The surface this nanobody covers, on a peptidase C39 domain-containing protein from Methylophaga, is built from helices and the loops beside them. It mixes nonpolar side chains with polar amides, exposed backbone and an acidic glutamate.

The target sequence is: MNSQSNYWAIVQEETTGCGIAACANLAQISYAEAKQLANSLGIYAEDKRLWSETAHIRQLLSALNIAASKKQTAFDSWDKLPEKALIALKWREKSGNAFWHWAVFIRQGNDAIVIDSAQRLKSPIRTDFGRMKPKWFIEVE

The starting nanobody is: EVQLVESGGGVVQPGGSLRLSCVASRIIVSRSNMAWYRQTPGNQRDWLATILITGHILYADSVKGRFTVSRDNAKNTVYLQMNSLRPEDTALYYCRDNRNQYWGQGTLVTVSS

The predicted pose of the binder on its target:
């Protein structure tokens, strides 16, 4: 299956905008649209809580009518992920504070992709699963 | 396959108003994020406004306060009410289901005296 023909992957347009971009990808809206919604809720890409806590991304998902599990589940294997999930990549701890990079996992039958909005990637659609080390995930609908 | 048909364009004087309609088939507009765009020759399409599934409405700064989006679920139709029209609003106007990759022919709006 050609993942480009079945999905429009959104690249973040702000350095720390991966949480906003993840919501844009789940809702299939532009980064600009997701940003306008986020900012109207007091959620900004430069606020480190967007990528060090889950409350802001959950507020965005609710405003987009996207259901998210209340559980934050430790990553085990790619095969055990649900059909759609937010995943925490690049988990880091510094001085007792955790932060990460948001990405979106999507399963399409037997095929799976990660949509990774980072600006430095050649393609936002990733299948290099051995190179990605998710810490945990949140199931979404 | 999904079809989106824009109508309601025409010629209007500066300061005038027009209402555009977008009738959808094979999708339900209340279950999609629906958007309006416009395009002038030689340029990329400019995003104007979006009505989300939740009913929340987003506007580009260039049209905020002058344009209003609404949805009629019974007619499966999205509207763009355009007020205080200016010559720079002259363009071909398109509606879009944000997941739909097809652009219709659009509806032409010309603002001139």
């Amino acid at each position: 299956m050609n993942s480009q023909s079945n999905y429009w992957a959104i690249v973040q347009e702000e350095t720390t905008g991966c949480g906003i971009a993840a919501c844009a990808n789940l809702a299939q809206i532009s980064y600009a649209e997701a940003k306008q919604l986020a900012n109207s809720l007091g959620i900004y890409a430069e606020d480190k809580r967007l990528w060090s806590e889950t409350a802001h991304i959950r507020q965005l998902l609710s405003a987009l009518n996207i259901a998210a599990s209340k559980k934050q589940t430790a990553f085990d294997s790619w095969d055990k992920l649900p059909e759609k999930a937010l995943i925490a990549l690049k988990w880091r701890e510094k001085s007792g504070n955790a932060f990460w990079h948001w990405a979106v996992f999507i399963r399409q039958g037997n095929d799976a992709i990660v949509i990774d909005s980072a600006q430095r990637l050649k393609s936002p659609i990733r299948t290099d699963f051995g190179r990605m080390k998710p810490k945990w995930f949140i199931e979404v609908e | 396959e999904v079809q989106l048909v824009e109508s309601g364009g025409g010629v209007v004087q500066p300061g005038g108003s027009l209402r555009l309609s977008c009738v959808a088939s094979r999708i339900i507009v209340s279950r999609s994020n629906m958007a309006w765009y416009r395009q002038t020759p030689g340029n990329q399409r400019d995003w104007l406004a979006t009505i989300l599934i939740t009913g929340h409405i987003l506007y580009a700064d260039s049209v905020k306060g002058r344009f209003t989006v609404s949805r009629d679920n019974a007619k499966n139709t999205v509207y763009l009410q355009m007020n205080s029209l200016r010559p720079e609003d002259t363009a071909l106007y398109y509606c879009r289901d944000n997941r739909n990759q097809y652009w219709g022919q659009g509806t032409l709006v010309t603002v001139s005296s």

Residues are numbered sequentially along each chain, not by an antibody convention. At the start, the binder's CDR2 loop makes most of the contacts. Its Thr50 hydrogen-bonds to target Glu33, while its Leu52, His56 and Leu58 gather around target Leu37. All structures and binding outcomes here are computed predictions, not measurements.

The first candidate changes binder histidine 56 to leucine, and the verdict is reduced predicted binding. Histidine rests against target Leu37, which might seem a natural partner for another leucine. The variant has no reliable modelled placement, however, so its contacts cannot explain the loss. The starting design remains the running best.

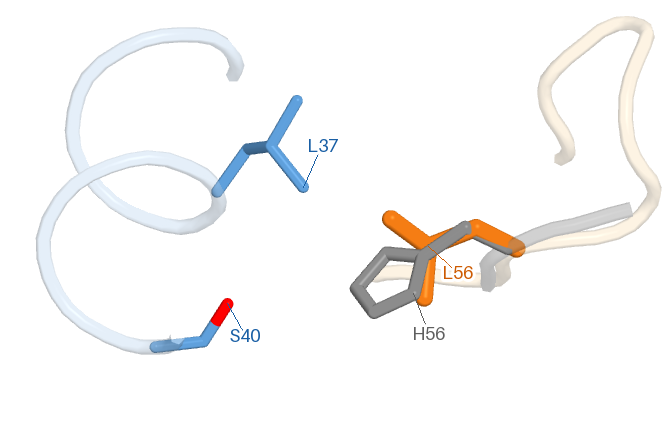
Histidine 56 to leucine, overlaid on the earlier pose near target Leu37 and Ser40, with the old side chain gray, the new one orange and target residues blue. Dashes in these pictures mark polar contacts in a single prediction; the text goes by what most predictions agree on, which may be fewer bonds.

The arginine 99 to tyrosine variant, altered in CDR3, shows reduced predicted binding to the target. Arginine only grazes target Gln28, and with tyrosine the binder's position becomes uncertain. A rigid aromatic ring may be harder to accommodate here than a flexible chain. Arginine stays.

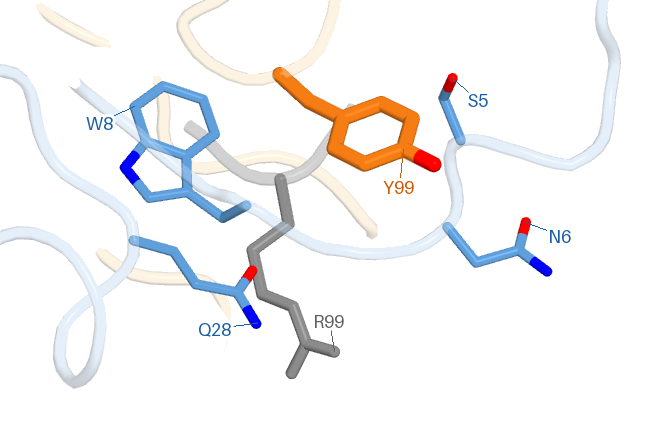
Arginine 99 to tyrosine, with target Ser5, Asn6, Trp8 and Gln28.

Changing isoleucine 57 to leucine in CDR2 seems to help predicted binding greatly. Isoleucine has no consistent contact with the target, and leucine merely brushes target Gln36, although the neighboring binder His56 gains packing against target Ala63. These contacts hardly account for so large a gain. Moving the side chain's branch point away from the backbone may let the loop settle more favorably. This candidate becomes the running best.

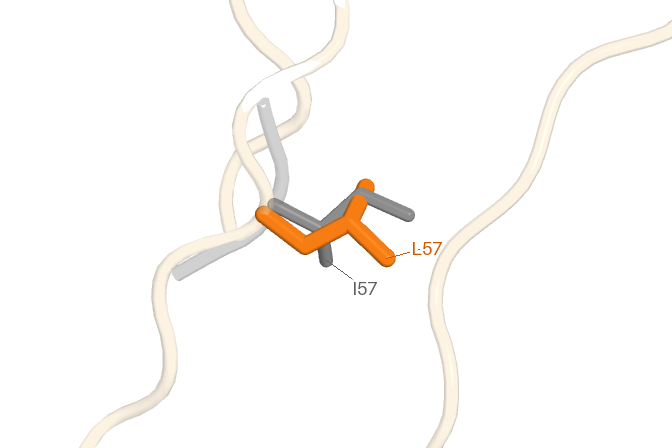
Isoleucine 57 to leucine, with no target residue near enough to be drawn.

For leucine 57 to glycine, the prediction is sharply reduced binding. The side chain that brushes target Gln36 is gone, and no dependable binding arrangement emerges. Glycine also frees the backbone, which fits the idea that this position supports the shape of CDR2. Leucine is retained.

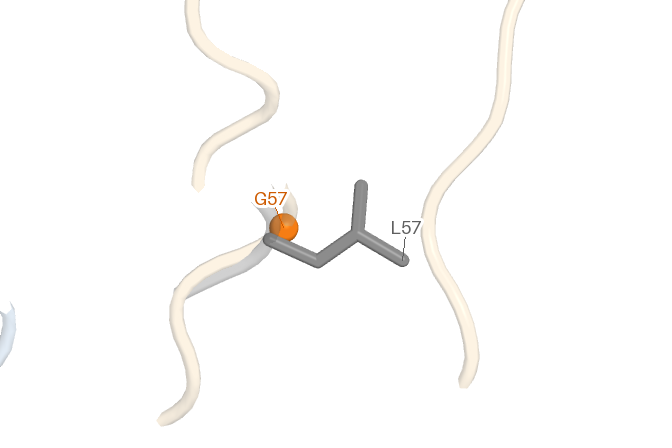
Leucine 57 to glycine, with no target residue close enough to appear.

Should asparagine 98 to serine be adopted in CDR3, the target is expected to be held more tightly. Asparagine makes only glancing contact with target Gln28 and Ile29, whereas serine settles against Gln28. The smaller polar side chain may fit more easily beside this target loop. The running best now carries Ser98 along with Leu57.

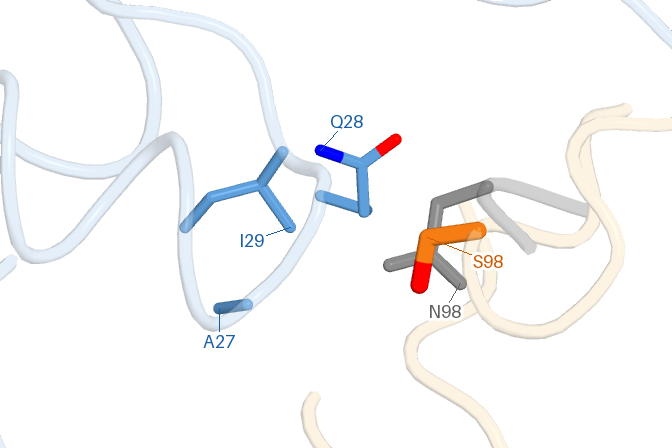
Asparagine 98 to serine, with target Ala27, Gln28 and Ile29.

The verdict on threonine 54 to leucine, in CDR2, is improved predicted binding. Threonine hydrogen-bonds to the backbone of target Ala63 and lies against Ala63 and Asn65. Leucine keeps both neighbors but gives up the bond, and binder His56 loses its own contact with Ala63. The contacts alone do not explain the gain, though a larger nonpolar side chain may cover this helix end better. The replacement is carried forward.

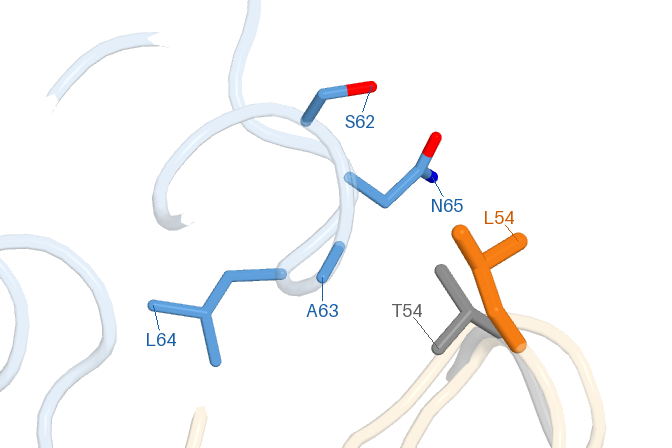
Threonine 54 to leucine, with target Ser62, Ala63, Leu64 and Asn65.

The serine 98 to lysine variant shows improved computed binding. In the running best, serine now only skims target Ala27, Gln28 and Ile29. Lysine packs against target Ile29 and forms a salt bridge with target Glu33. Its hydrocarbon stem and positive tip plausibly suit a nonpolar residue lying near an acid, although the binder also shifts on the target, which may contribute. Lys98 joins the running best.

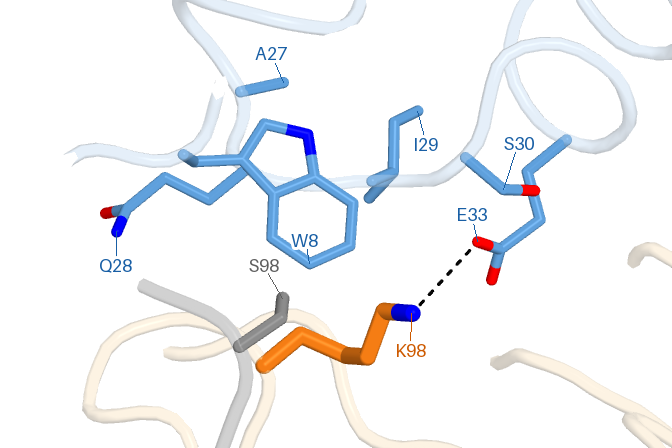
Serine 98 to lysine, with target Trp8, Ala27, Gln28, Ile29, Ser30 and Glu33.

Changing lysine 98 to histidine seems to hurt predicted binding. Histidine preserves the packing against target Ile29, but a hydrogen bond to target Glu33 takes the place of the salt bridge. Because histidine is shorter and mostly uncharged at neutral pH, the comparison suggests that a positive charge within reach of the glutamate matters. Lysine stays.

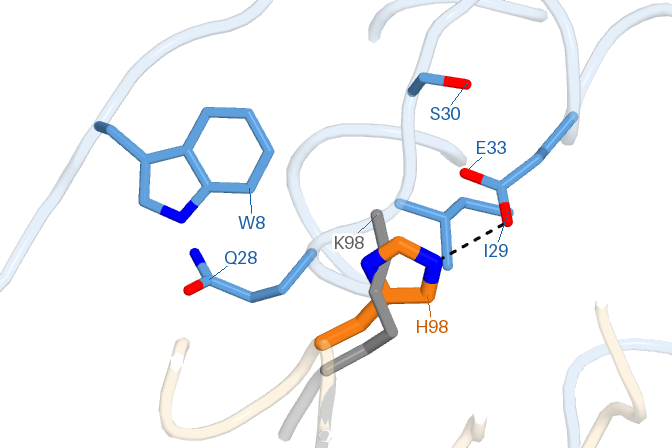
Lysine 98 to histidine, with target Trp8, Gln28, Ile29, Ser30 and Glu33.

For threonine 50 to valine in CDR2, the prediction is much weaker binding. Threonine both touches target Glu33 and hydrogen-bonds to it, while the valine variant cannot be placed with confidence. Valine has nearly the same shape, with a methyl group in place of the hydroxyl, so the missing hydrogen bond is the likely cause. The running best keeps threonine.

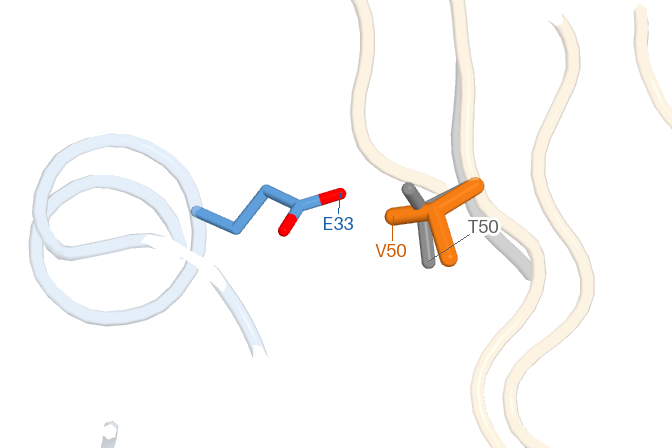
Threonine 50 to valine, with target Glu33.

Should leucine 58 to threonine be adopted in CDR2, the target is expected to be held far more weakly. Leucine spans Glu33, Gln36 and Leu37 along a target helix, and the shorter, more polar threonine no longer reaches Leu37. Target Ile29 also loses its contact with binder Lys98 and gains one with binder Leu52. That exchange apparently cannot make up for poorer nonpolar coverage of the helix, and the candidate is set aside.

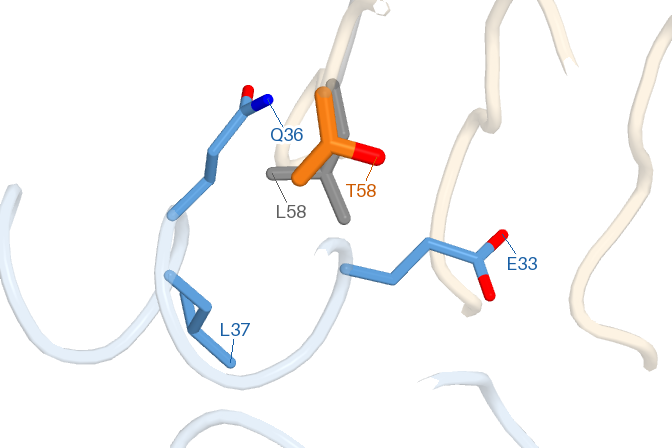
Leucine 58 to threonine, with target Glu33, Gln36 and Leu37.

The verdict on histidine 56 to isoleucine is reduced predicted binding. Isoleucine keeps the contact with target Leu37 and adds one with target Ala63, so the contacts offer no explanation. Since leucine also fares worse here, histidine's flat ring or its polarity may supply something that aliphatic side chains lack. Histidine remains.

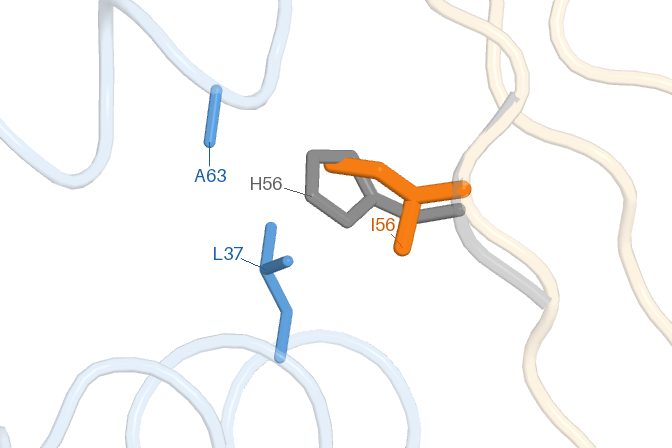
Histidine 56 to isoleucine, with target Leu37 and Ala63.

The threonine 50 to leucine variant shows greatly reduced modelled binding. Leucine still lies against target Glu33 but cannot hydrogen-bond to it. Together with the valine result, this suggests that covering the carboxylate without offering it a polar partner is costly. The running best is unchanged.

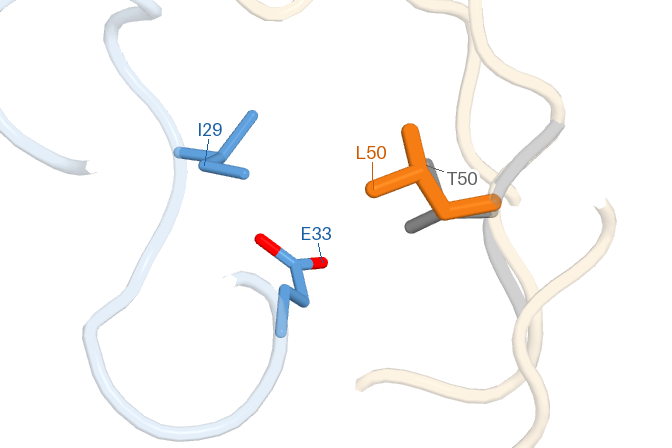
Threonine 50 to leucine, with target Ile29 and Glu33.

Changing leucine 52 to valine in CDR2 seems to hurt predicted binding severely. Leucine presses against target Leu37, whereas valine loses that contact and only grazes target Ala63 and Leu64. With one carbon fewer, it probably lacks the reach to fill this nonpolar space. The replacement is dropped.

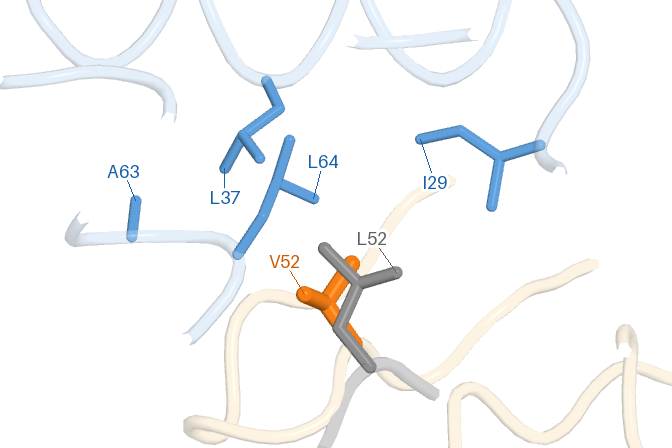
Leucine 52 to valine, with target Ile29, Leu37, Ala63 and Leu64.

For arginine 99 to threonine, the prediction is essentially unchanged binding. Both side chains make only faint contact with target Gln28. Neither arginine's length nor its charge appears necessary, although the tyrosine result shows that the position does not accept everything. The running best keeps arginine.

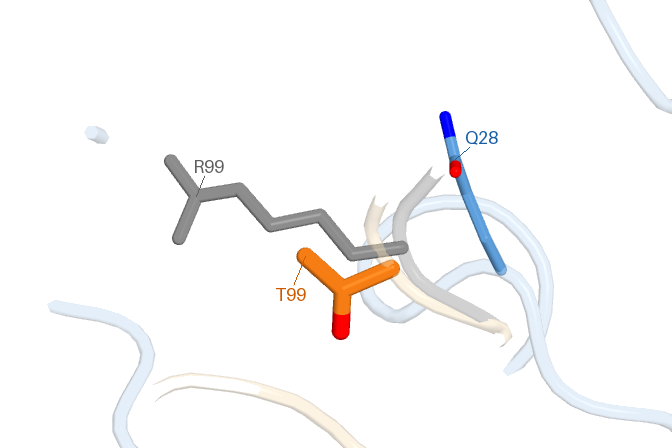
Arginine 99 to threonine, with target Gln28.

Should leucine 52 to isoleucine be adopted, the target is expected to be held more weakly. Isoleucine packs against target Leu64 instead of Leu37. That firmer contact may be why it costs less than valine, but both residues branch next to the backbone and both lose Leu37, suggesting that shape matters as well as size. Leucine stays.

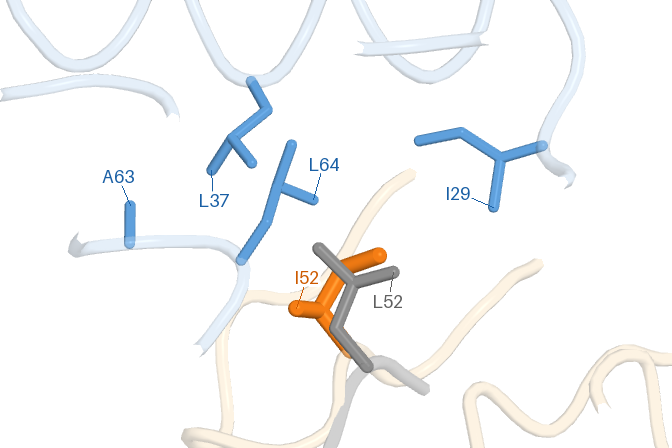
Leucine 52 to isoleucine, with target Ile29, Leu37, Ala63 and Leu64.

The best design overall combines threonine 54 to leucine, isoleucine 57 to leucine and asparagine 98 to lysine, reached by way of serine. Its predicted binding is far better than that of the starting nanobody, and its interface is modelled with confidence.

Its sequence is: EVQLVESGGGVVQPGGSLRLSCVASRIIVSRSNMAWYRQTPGNQRDWLATILILGHLLYADSVKGRFTVSRDNAKNTVYLQMNSLRPEDTALYYCRDKRNQYWGQGTLVTVSS

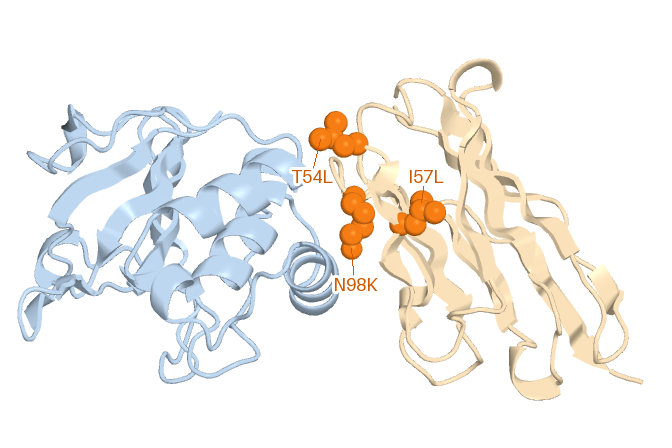
The whole final complex, with the target pale blue, the binder pale orange and the side chains that differ from the start shown as orange spheres.

Against this target, the predictions favor a binder that gives Glu33 polar partners and surrounds Leu37 with well-fitted side chains. Target Glu33 is best served by a hydroxyl at binder position 50 and a long, positively charged side chain at 98, joined in the final design by a hydrogen bond from framework Trp47. Target Leu37 is best covered by leucines at binder positions 52 and 58 and histidine at 56. Leucine is also favored at binder position 54, against target Ala63 and Asn65, and at 57, where it probably acts through loop shape. Binder Asn33, Ile53, Tyr59 and Gln101 add contacts whose importance is untested.

The predictions disfavor nonpolar replacements at binder position 50, aliphatic ones at 56, glycine at 57, histidine in place of lysine at 98, and tyrosine at 99, where arginine and threonine serve about equally. At 52 and 58, they disfavor shorter or differently branched side chains that give up contact with target Leu37.